# Editing a minibinder against a Pirellulaceae DUF4878 protein

The starting design was a 92-residue minibinder that laid its β-strands across a DUF4878 domain-containing protein from Pirellulaceae. Every structure and binding effect described here was computed, not measured.

Target sequence: MWKIIGTLLSIGLGVAITYWEMVPQTHVPYDTWTMSEEEAYDVAEATLRYQFEQAEKIPQTKQKRWMVMTYGDLASAEFMTRFSDRKNLAIDYPENPKQAEQIALFVIERTKRIDDETMVVTASTVGADPKAVGPTLDDFVVVLTNGKWEVDPTRAVEP

Starting binder: MRLRFVIRDPNGDPVEIIEVRGDPDRFLLRFVYRPSPDAPPEQFYFFVFVDGDRVTLVLPGLRPDNVATAPYDGSPESLARLLRRVVERWRR

Folding the sequences together gives this model.
């Protein structure tokens, strides 16, 4: 206990006794040299829409509230306006554990550009697959067709 | 507020808790876990609620026993031990 507190004091100047080290976000989930922020979030949206379409087919998952993370953080309110037609989205952190039990989490982990019209998005879901104990992680091939990014399930479909 | 910390399990491997968004008493936690030294790492997301000297972990899921509550002294080591115990129980 005291060794950890001493370390936190020496590193972060935080309130020392019980607080953890605060560090900058070091996760870089997409390469800003190969894609713009707009592109990164456009392909994230396409991937989420595909995942939502699959999740709607599962009654246990459809009944839950859906929460989204993008690239290491809870999705911003601005990004979530892209899905304003859905009523089952959880924008705010749950108030208590019972509310949290009724959430299915959809996570966009990282995106990699393959070429001008192709990206691979790695994404996971938690609590959205009734057969899974923990998160399921999949790669999605997302292709640019007529100016719109869309998942191509024929290239990277894995359950 | 953003919180990230790296703690090590008893074998010395890092348990990375990357998160992140929330208050000190209510936050989302990402836990990276190796079932064995040769296995690929797995990641888990928890909703975390701290109430005094107790912590409640909720693994978003469809199983009815996806909640764990335990004593918590605020140290990263005790949190890492709790997280590993919870994940091992749920993985079987």

At the centre, binder Phe47 and Phe49 lay against a largely nonpolar patch including target Tyr93, Pro94 and Ala100, while the backbones of binder Phe27 and Val48 hydrogen-bonded to that tyrosine. Binder Leu28 and Tyr45 met target Met69, with Tyr45 also covering target Leu105 and Val126. On one flank, the binder's first strand and helix gathered around target Trp20.

Each variant was compared with its parent sequence, the best design up to that point.

## F49V/E77P

F49V/E77P was predicted to be unfavorable for binding. Binder Phe49, in strand 4, had spanned target Tyr93, Pro94, Asn96, Pro97 and Ala100; valine reached only Asn96 and Pro97. Lost coverage is a likely cause, although proline at binder position 77, which made no steady contact, could also have disturbed the helix.

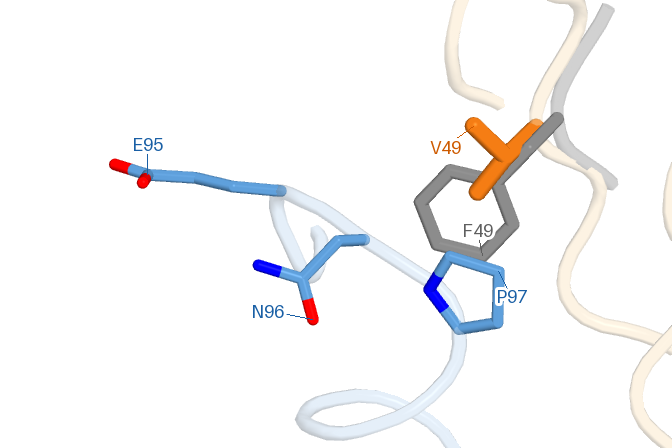
F49V near target Glu95, Asn96 and Pro97, with the old binder overlaid on the new pose, the old side chain gray, the new orange and target residues blue. Here and below, any dashes link polar atoms that lie close in one sampled model; some don't hold up in repeat predictions, and the text doesn't count them.

## R4Y/F47M

Once R4Y/F47M was made, the modelled interaction was preserved. Binder Met47 kept most of the phenylalanine's partners, losing target Met67, which suggests that a flexible nonpolar chain can replace the ring. In strand 1, binder position 4 traded packing against target Val23 for a hydrogen bond to the backbone of target Gly72. Neither edit was kept.

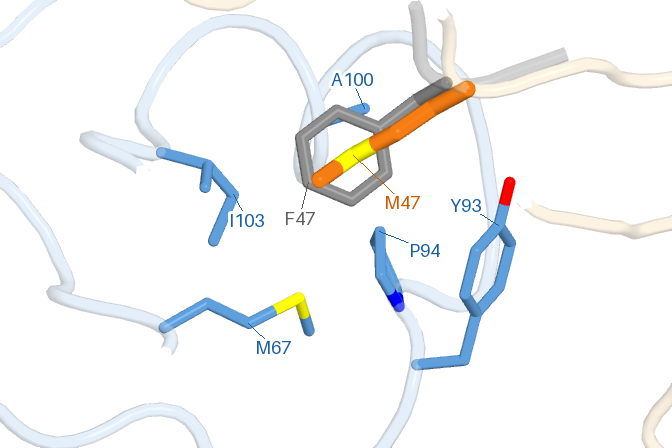
F47M among target Met67, Tyr93, Pro94, Ala100 and Ile103.

## Q43E/V67T

For Q43E/V67T, predicted binding held steady. Binder Gln43 had hydrogen-bonded to target Glu109, and glutamate put a like charge beside it. In strand 6, binder Thr67 replaced packing against target Glu101 with a hydrogen bond. The changes may have offset each other, and the parent sequence stood.

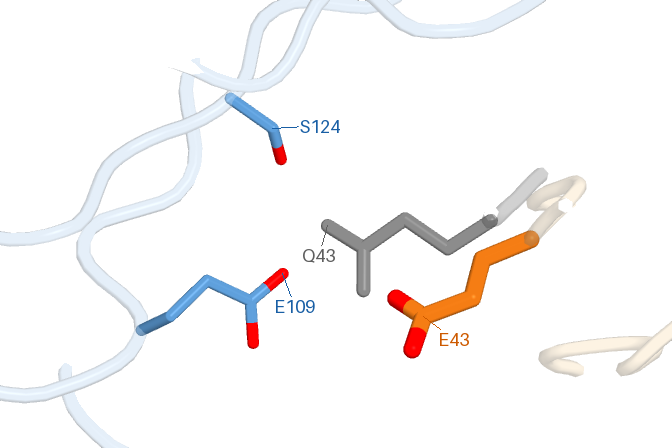
Q43E beside target Glu109 and Ser124.

## F47Y/R91I

With F47Y/R91I, the computed affinity fell. Binder Tyr47 lost target Ile103, and in the shifted pose the binder loop at Pro60 and Gly61 lost its backbone hydrogen bonds to the target. The added hydroxyl may suit this nonpolar site poorly, though R91I also removed a glancing contact with target Val133.

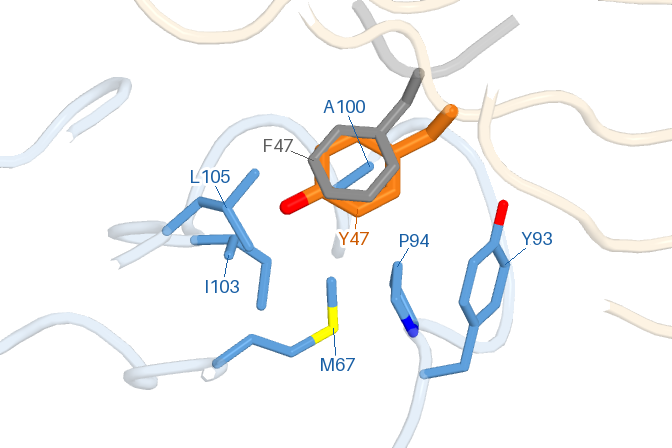
F47Y among target Met67, Tyr93, Pro94, Ala100, Ile103 and Leu105.

## F47L/E77W

Engineered into the parent sequence, F47L/E77W preserved predicted binding. Binder Leu47 gave up target Pro94 but, like methionine, retained target Ile103. On the binder helix, Trp77 gained packing and a hydrogen bond with target Thr18. These additions brought no net advantage, and the edits were dropped.

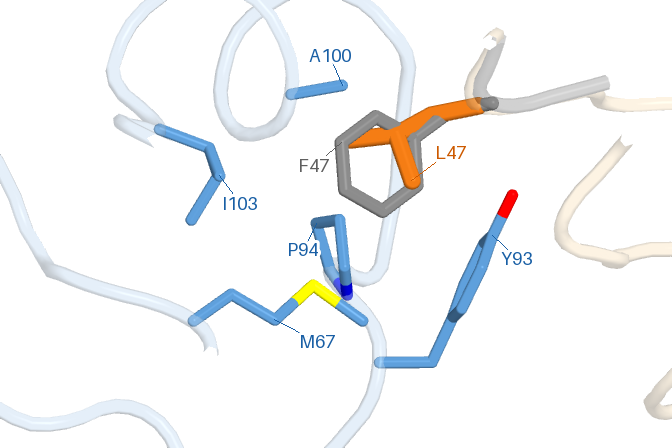
F47L among target Met67, Tyr93, Pro94, Ala100 and Ile103.

## R4L/L62K

The R4L/L62K form was predicted to grip the target about as tightly as the parent sequence, which stayed. Binder Leu4 left target Val23 and only grazed target Trp20. Binder Leu62 had rested against target Gln60, Lys64 and Pro130, whereas lysine found no lasting partner, so that loop packing appeared dispensable.

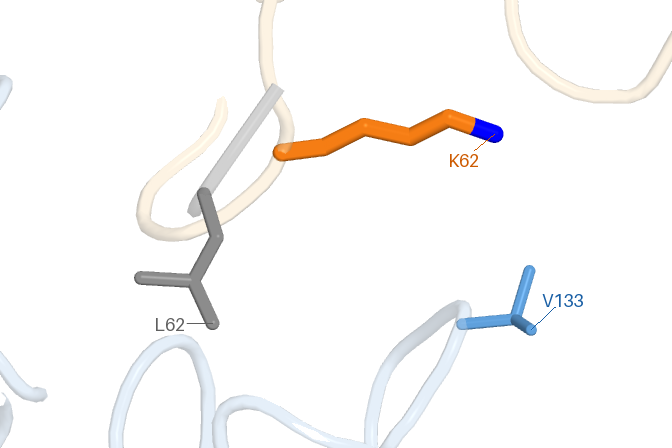
L62K near target Val133, with the old binder overlaid on the new pose.

## Q43E/P60V

Q43E/P60V was computed to be favorable for binding and became the parent sequence. Binder Val60 still lay against target Val126 but lacked proline's backbone hydrogen bond to target Gly127. Binder Glu43 now brushed target Gly134 and Pro135 instead of sitting by target Glu109. The binder resettled, bringing its Tyr45 onto target Pro135 and its Leu62 onto target Ala128.

Replacing the constrained proline may have let the loop seat better. Q43E had brought no gain alongside V67T, which hints at valine, but neither edit was tested alone.

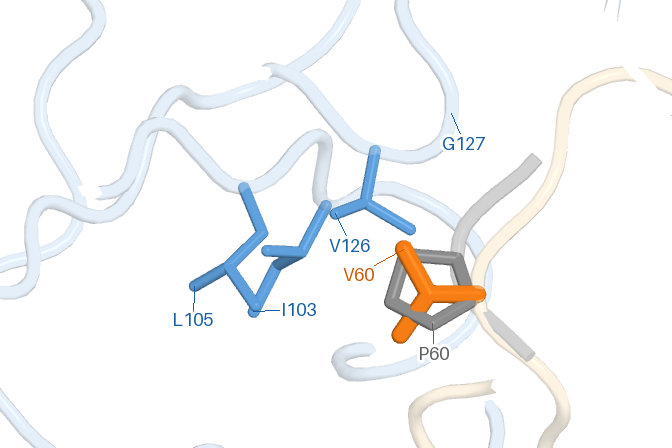
P60V near target Ile103, Leu105, Val126 and Gly127.

## L28N/R30E

Once L28N/R30E was made, the modelled interaction was severely undermined. In strand 3, binder position 28 moved from target Met69 to target Tyr93, and the backbones of binder Phe27 and Val48 lost their hydrogen bonds to that tyrosine. A polar amide probably substitutes badly for leucine against methionine. R30E also reversed a charge that had lain near target Glu109, so either edit could have contributed.

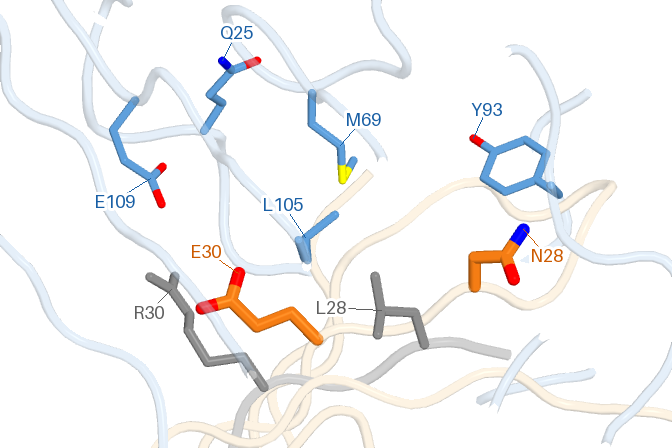
L28N and R30E with target Gln25, Met69, Tyr93, Leu105 and Glu109.

## D23H/F27Y

For D23H/F27Y, predicted binding was essentially unchanged, and neither edit was retained. Binder loop position 23 had no steady partner before or after. Binder Tyr27 lost the backbone hydrogen bond to target Tyr93, suggesting that this bond alone was not essential.

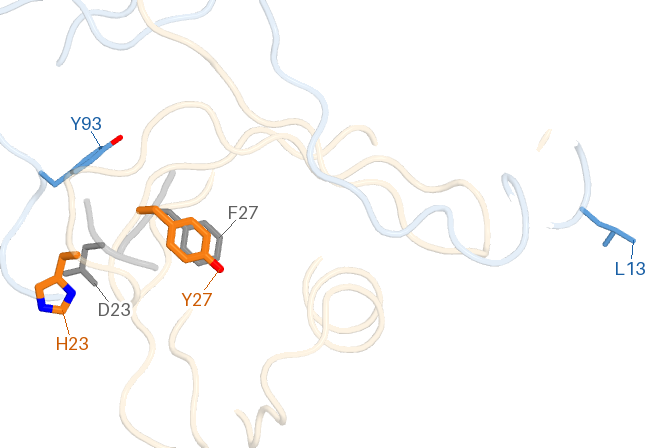
F27Y and D23H near target Leu13 and Tyr93.

## E16A/F49R

With E16A/F49R, the expected affinity fell sharply. The binder could not be placed reliably, so there were no new contacts to interpret. Binder Glu16 had made no steady contact, making the likelier cause a charged arginine where binder Phe49 had covered the patch around target Pro94 and Pro97.

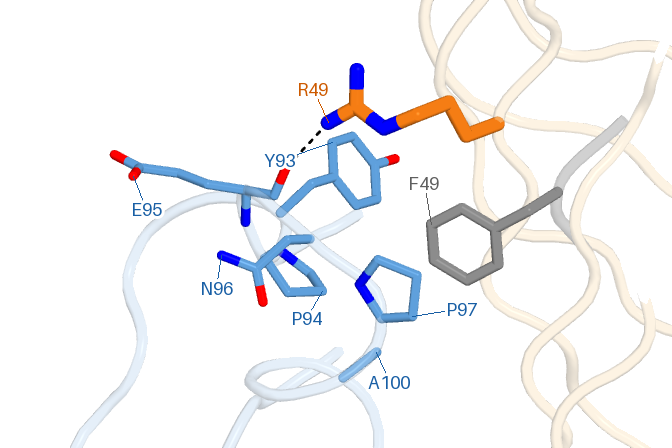
F49R with target Tyr93, Pro94, Glu95, Asn96, Pro97 and Ala100.

## E16T/F27P

Introduced into the parent sequence, E16T/F27P loosened predicted binding. Binder position 16 remained out of contact. Binder Pro27 only skimmed target Tyr93, which also lost its hydrogen bond with binder Val48 and its packing with binder Phe49. Proline lacks an amide hydrogen and fits strands poorly, so it may have disturbed the neighbouring sheet in a way tyrosine had not.

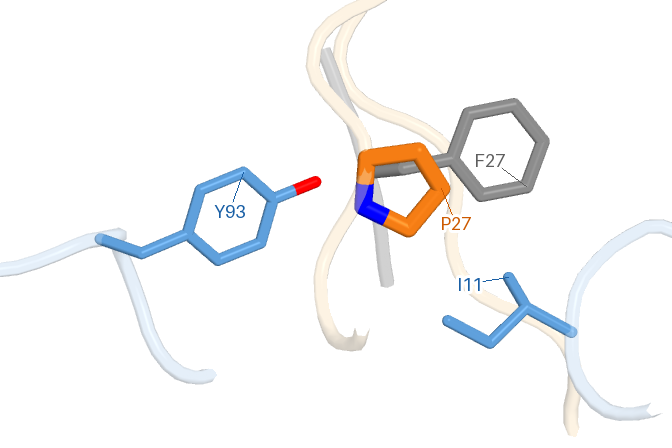
F27P near target Ile11 and Tyr93.

## E19T/V60H

The E19T/V60H form was modelled as gripping the target less tightly. Binder His60 kept target Val126, reached target Leu105 and hydrogen-bonded to the backbone of target Ala100, while binder position 19 stayed clear. However, binder Phe44, Tyr45 and Gly61 lost their respective contacts with target Val133, Pro135 and Lys64. The larger, more polar ring perhaps won its contacts at its neighbours' expense.

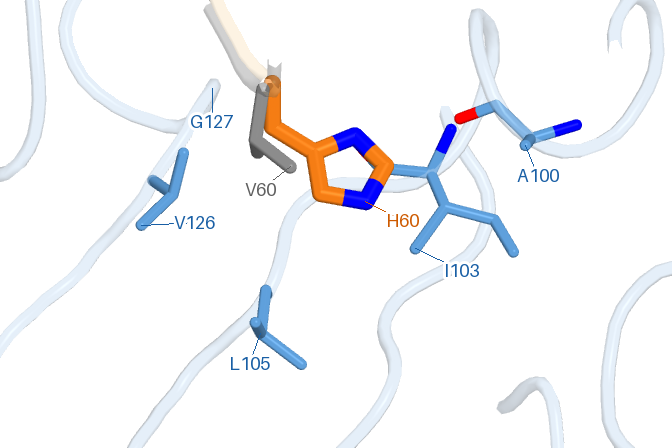
V60H among target Ala100, Ile103, Leu105, Val126 and Gly127.

## D23P/D65P

D23P/D65P was predicted to favor binding, and both edits entered the parent sequence. Binder Pro23 settled against target Tyr93, which neither aspartate nor histidine had done, while binder Pro65 made no steady contact. The pose shifted, bringing binder Ile18 to target Trp20 and binder Arg21 to target Gly72, although binder Arg26, Phe27 and Phe47 gave up earlier contacts with target Tyr93.

Proline packs well against aromatic rings, and either substitution might have stiffened its loop. Both also removed negative charge, so the credit cannot be divided.

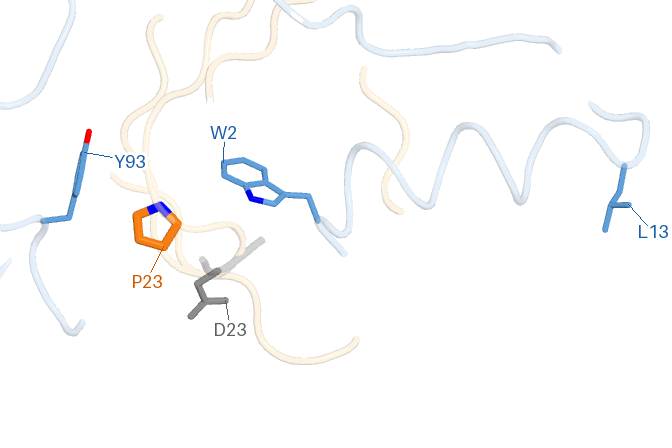
D23P near target Trp2, Leu13 and Tyr93.

## M1L/F47W

Once M1L/F47W was made, the computed interaction was weakened. Binder Leu1 lost methionine's contact with target Met22, while binder Trp47 kept all of phenylalanine's partners and added target Tyr93. Binder Leu28 lost that same tyrosine, so the bulky indole may have displaced neighbouring packing, though the terminal edit could share the blame.

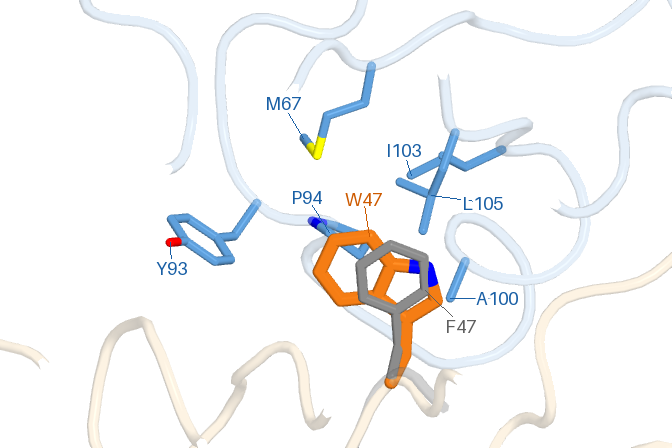
F47W among target Met67, Tyr93, Pro94, Ala100, Ile103 and Leu105.

## V6D/I7V

For V6D/I7V, modelled binding held steady, and the parent sequence was retained. Neither strand 1 position engaged the target before or after. Nearby, binder Leu3 lost target Trp20 and binder Arg4 lost its backbone pairing with target Glu21, apparently at little cost.

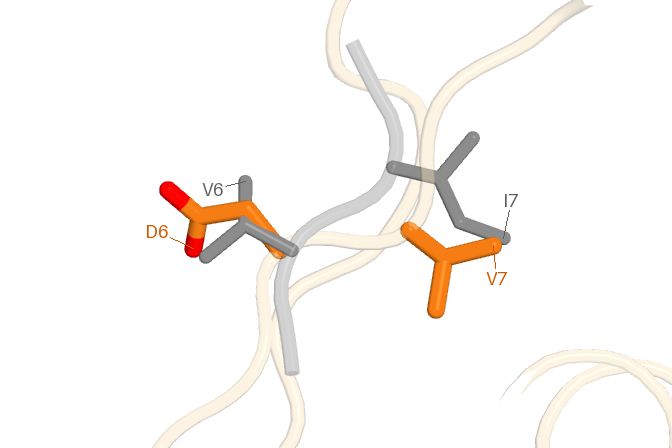
V6D and I7V, with no target residue close enough to draw.

## N66L/D73S

With N66L/D73S, predicted affinity stayed about where it was, and the edits were set aside. Binder Asn66 had only brushed target Glu101, and neither new loop residue found a steady partner. Other contacts were exchanged, with binder Pro65 meeting target Glu101 and binder Pro76 leaving target Tyr19.

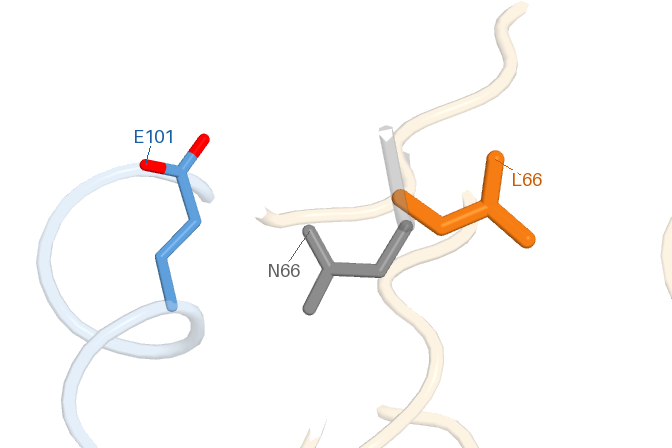
N66L near target Glu101.

## P24Y/V67K

Built into the parent sequence, P24Y/V67K preserved computed binding and was not carried forward. Binder Lys67 kept its packing against target Glu101 and added a salt bridge. Binder Tyr24 exchanged proline's contact with target Trp2 for glancing ones around target Leu8 to Leu13. Salt bridges compete with water and often yield little, or the loop change may have cancelled a gain.

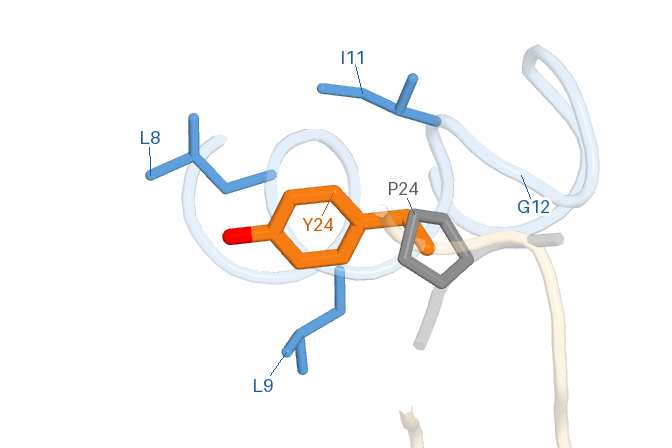
P24Y near target Leu8, Leu9, Ile11 and Gly12, with the old binder overlaid on the new pose.

## G74A/P76L

The G74A/P76L form was expected to grip about as tightly as before, leaving the parent sequence unchanged. Binder position 74 remained marginal, now grazing target Trp2. In the binder helix, Leu76 lost target Thr18 and Tyr19 but kept target Trp20, possibly the more important partner.

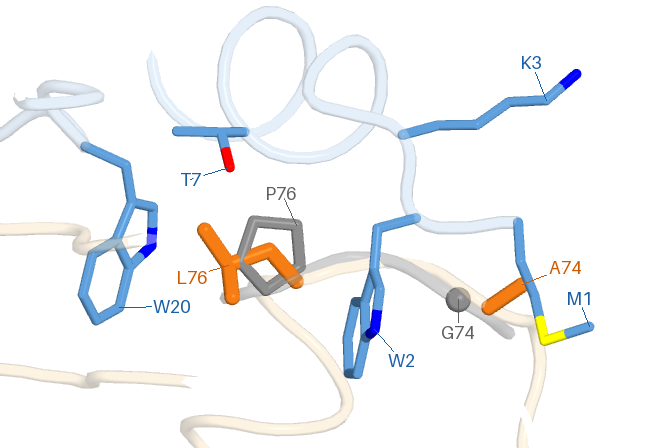
P76L and G74A with target Met1, Trp2, Lys3, Thr7 and Trp20, with the old binder overlaid on the new pose.

## D23P/Q43E/P60V/D65P and what the target wants

The best design overall carried D23P/Q43E/P60V/D65P. It was predicted to bind better than the start, with a confidently modelled interface.

Final binder: MRLRFVIRDPNGDPVEIIEVRGPPDRFLLRFVYRPSPDAPPEEFYFFVFVDGDRVTLVLVGLRPPNVATAPYDGSPESLARLLRRVVERWRR

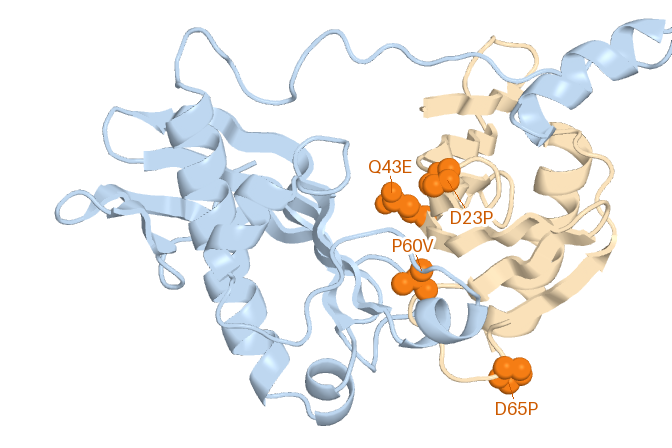
The final complex, with the target pale blue, the binder pale orange and the side chains changed by D23P/Q43E/P60V/D65P as orange spheres.

The predictions favor a nonpolar sheet face, with binder Phe49 over target Pro94, Pro97 and Ala100, and binder Leu28 against target Met69. Binder position 47 appears to need a moderately sized nonpolar side chain: variants with methionine or leucine matched phenylalanine, whereas those with tyrosine or tryptophan fell behind. Binder Tyr45 against target Leu105 and Val126, and binder Phe5 and Leu79 against target Trp20, featured in both the starting and final interfaces but were never varied.

Both predicted gains involved binder loops and a shifted pose, favoring compact Val60 against target Val126 together with Glu43, and Pro23 against target Tyr93 together with Pro65. Because edits came in pairs, preferences at single positions remain inferences, and an extra hydrogen bond or salt bridge did not reliably help. On the binder, the predictions argue against a small or charged residue at 49, a polar residue at 28 combined with an acid at 30, proline within the strand at 27, and histidine at 60.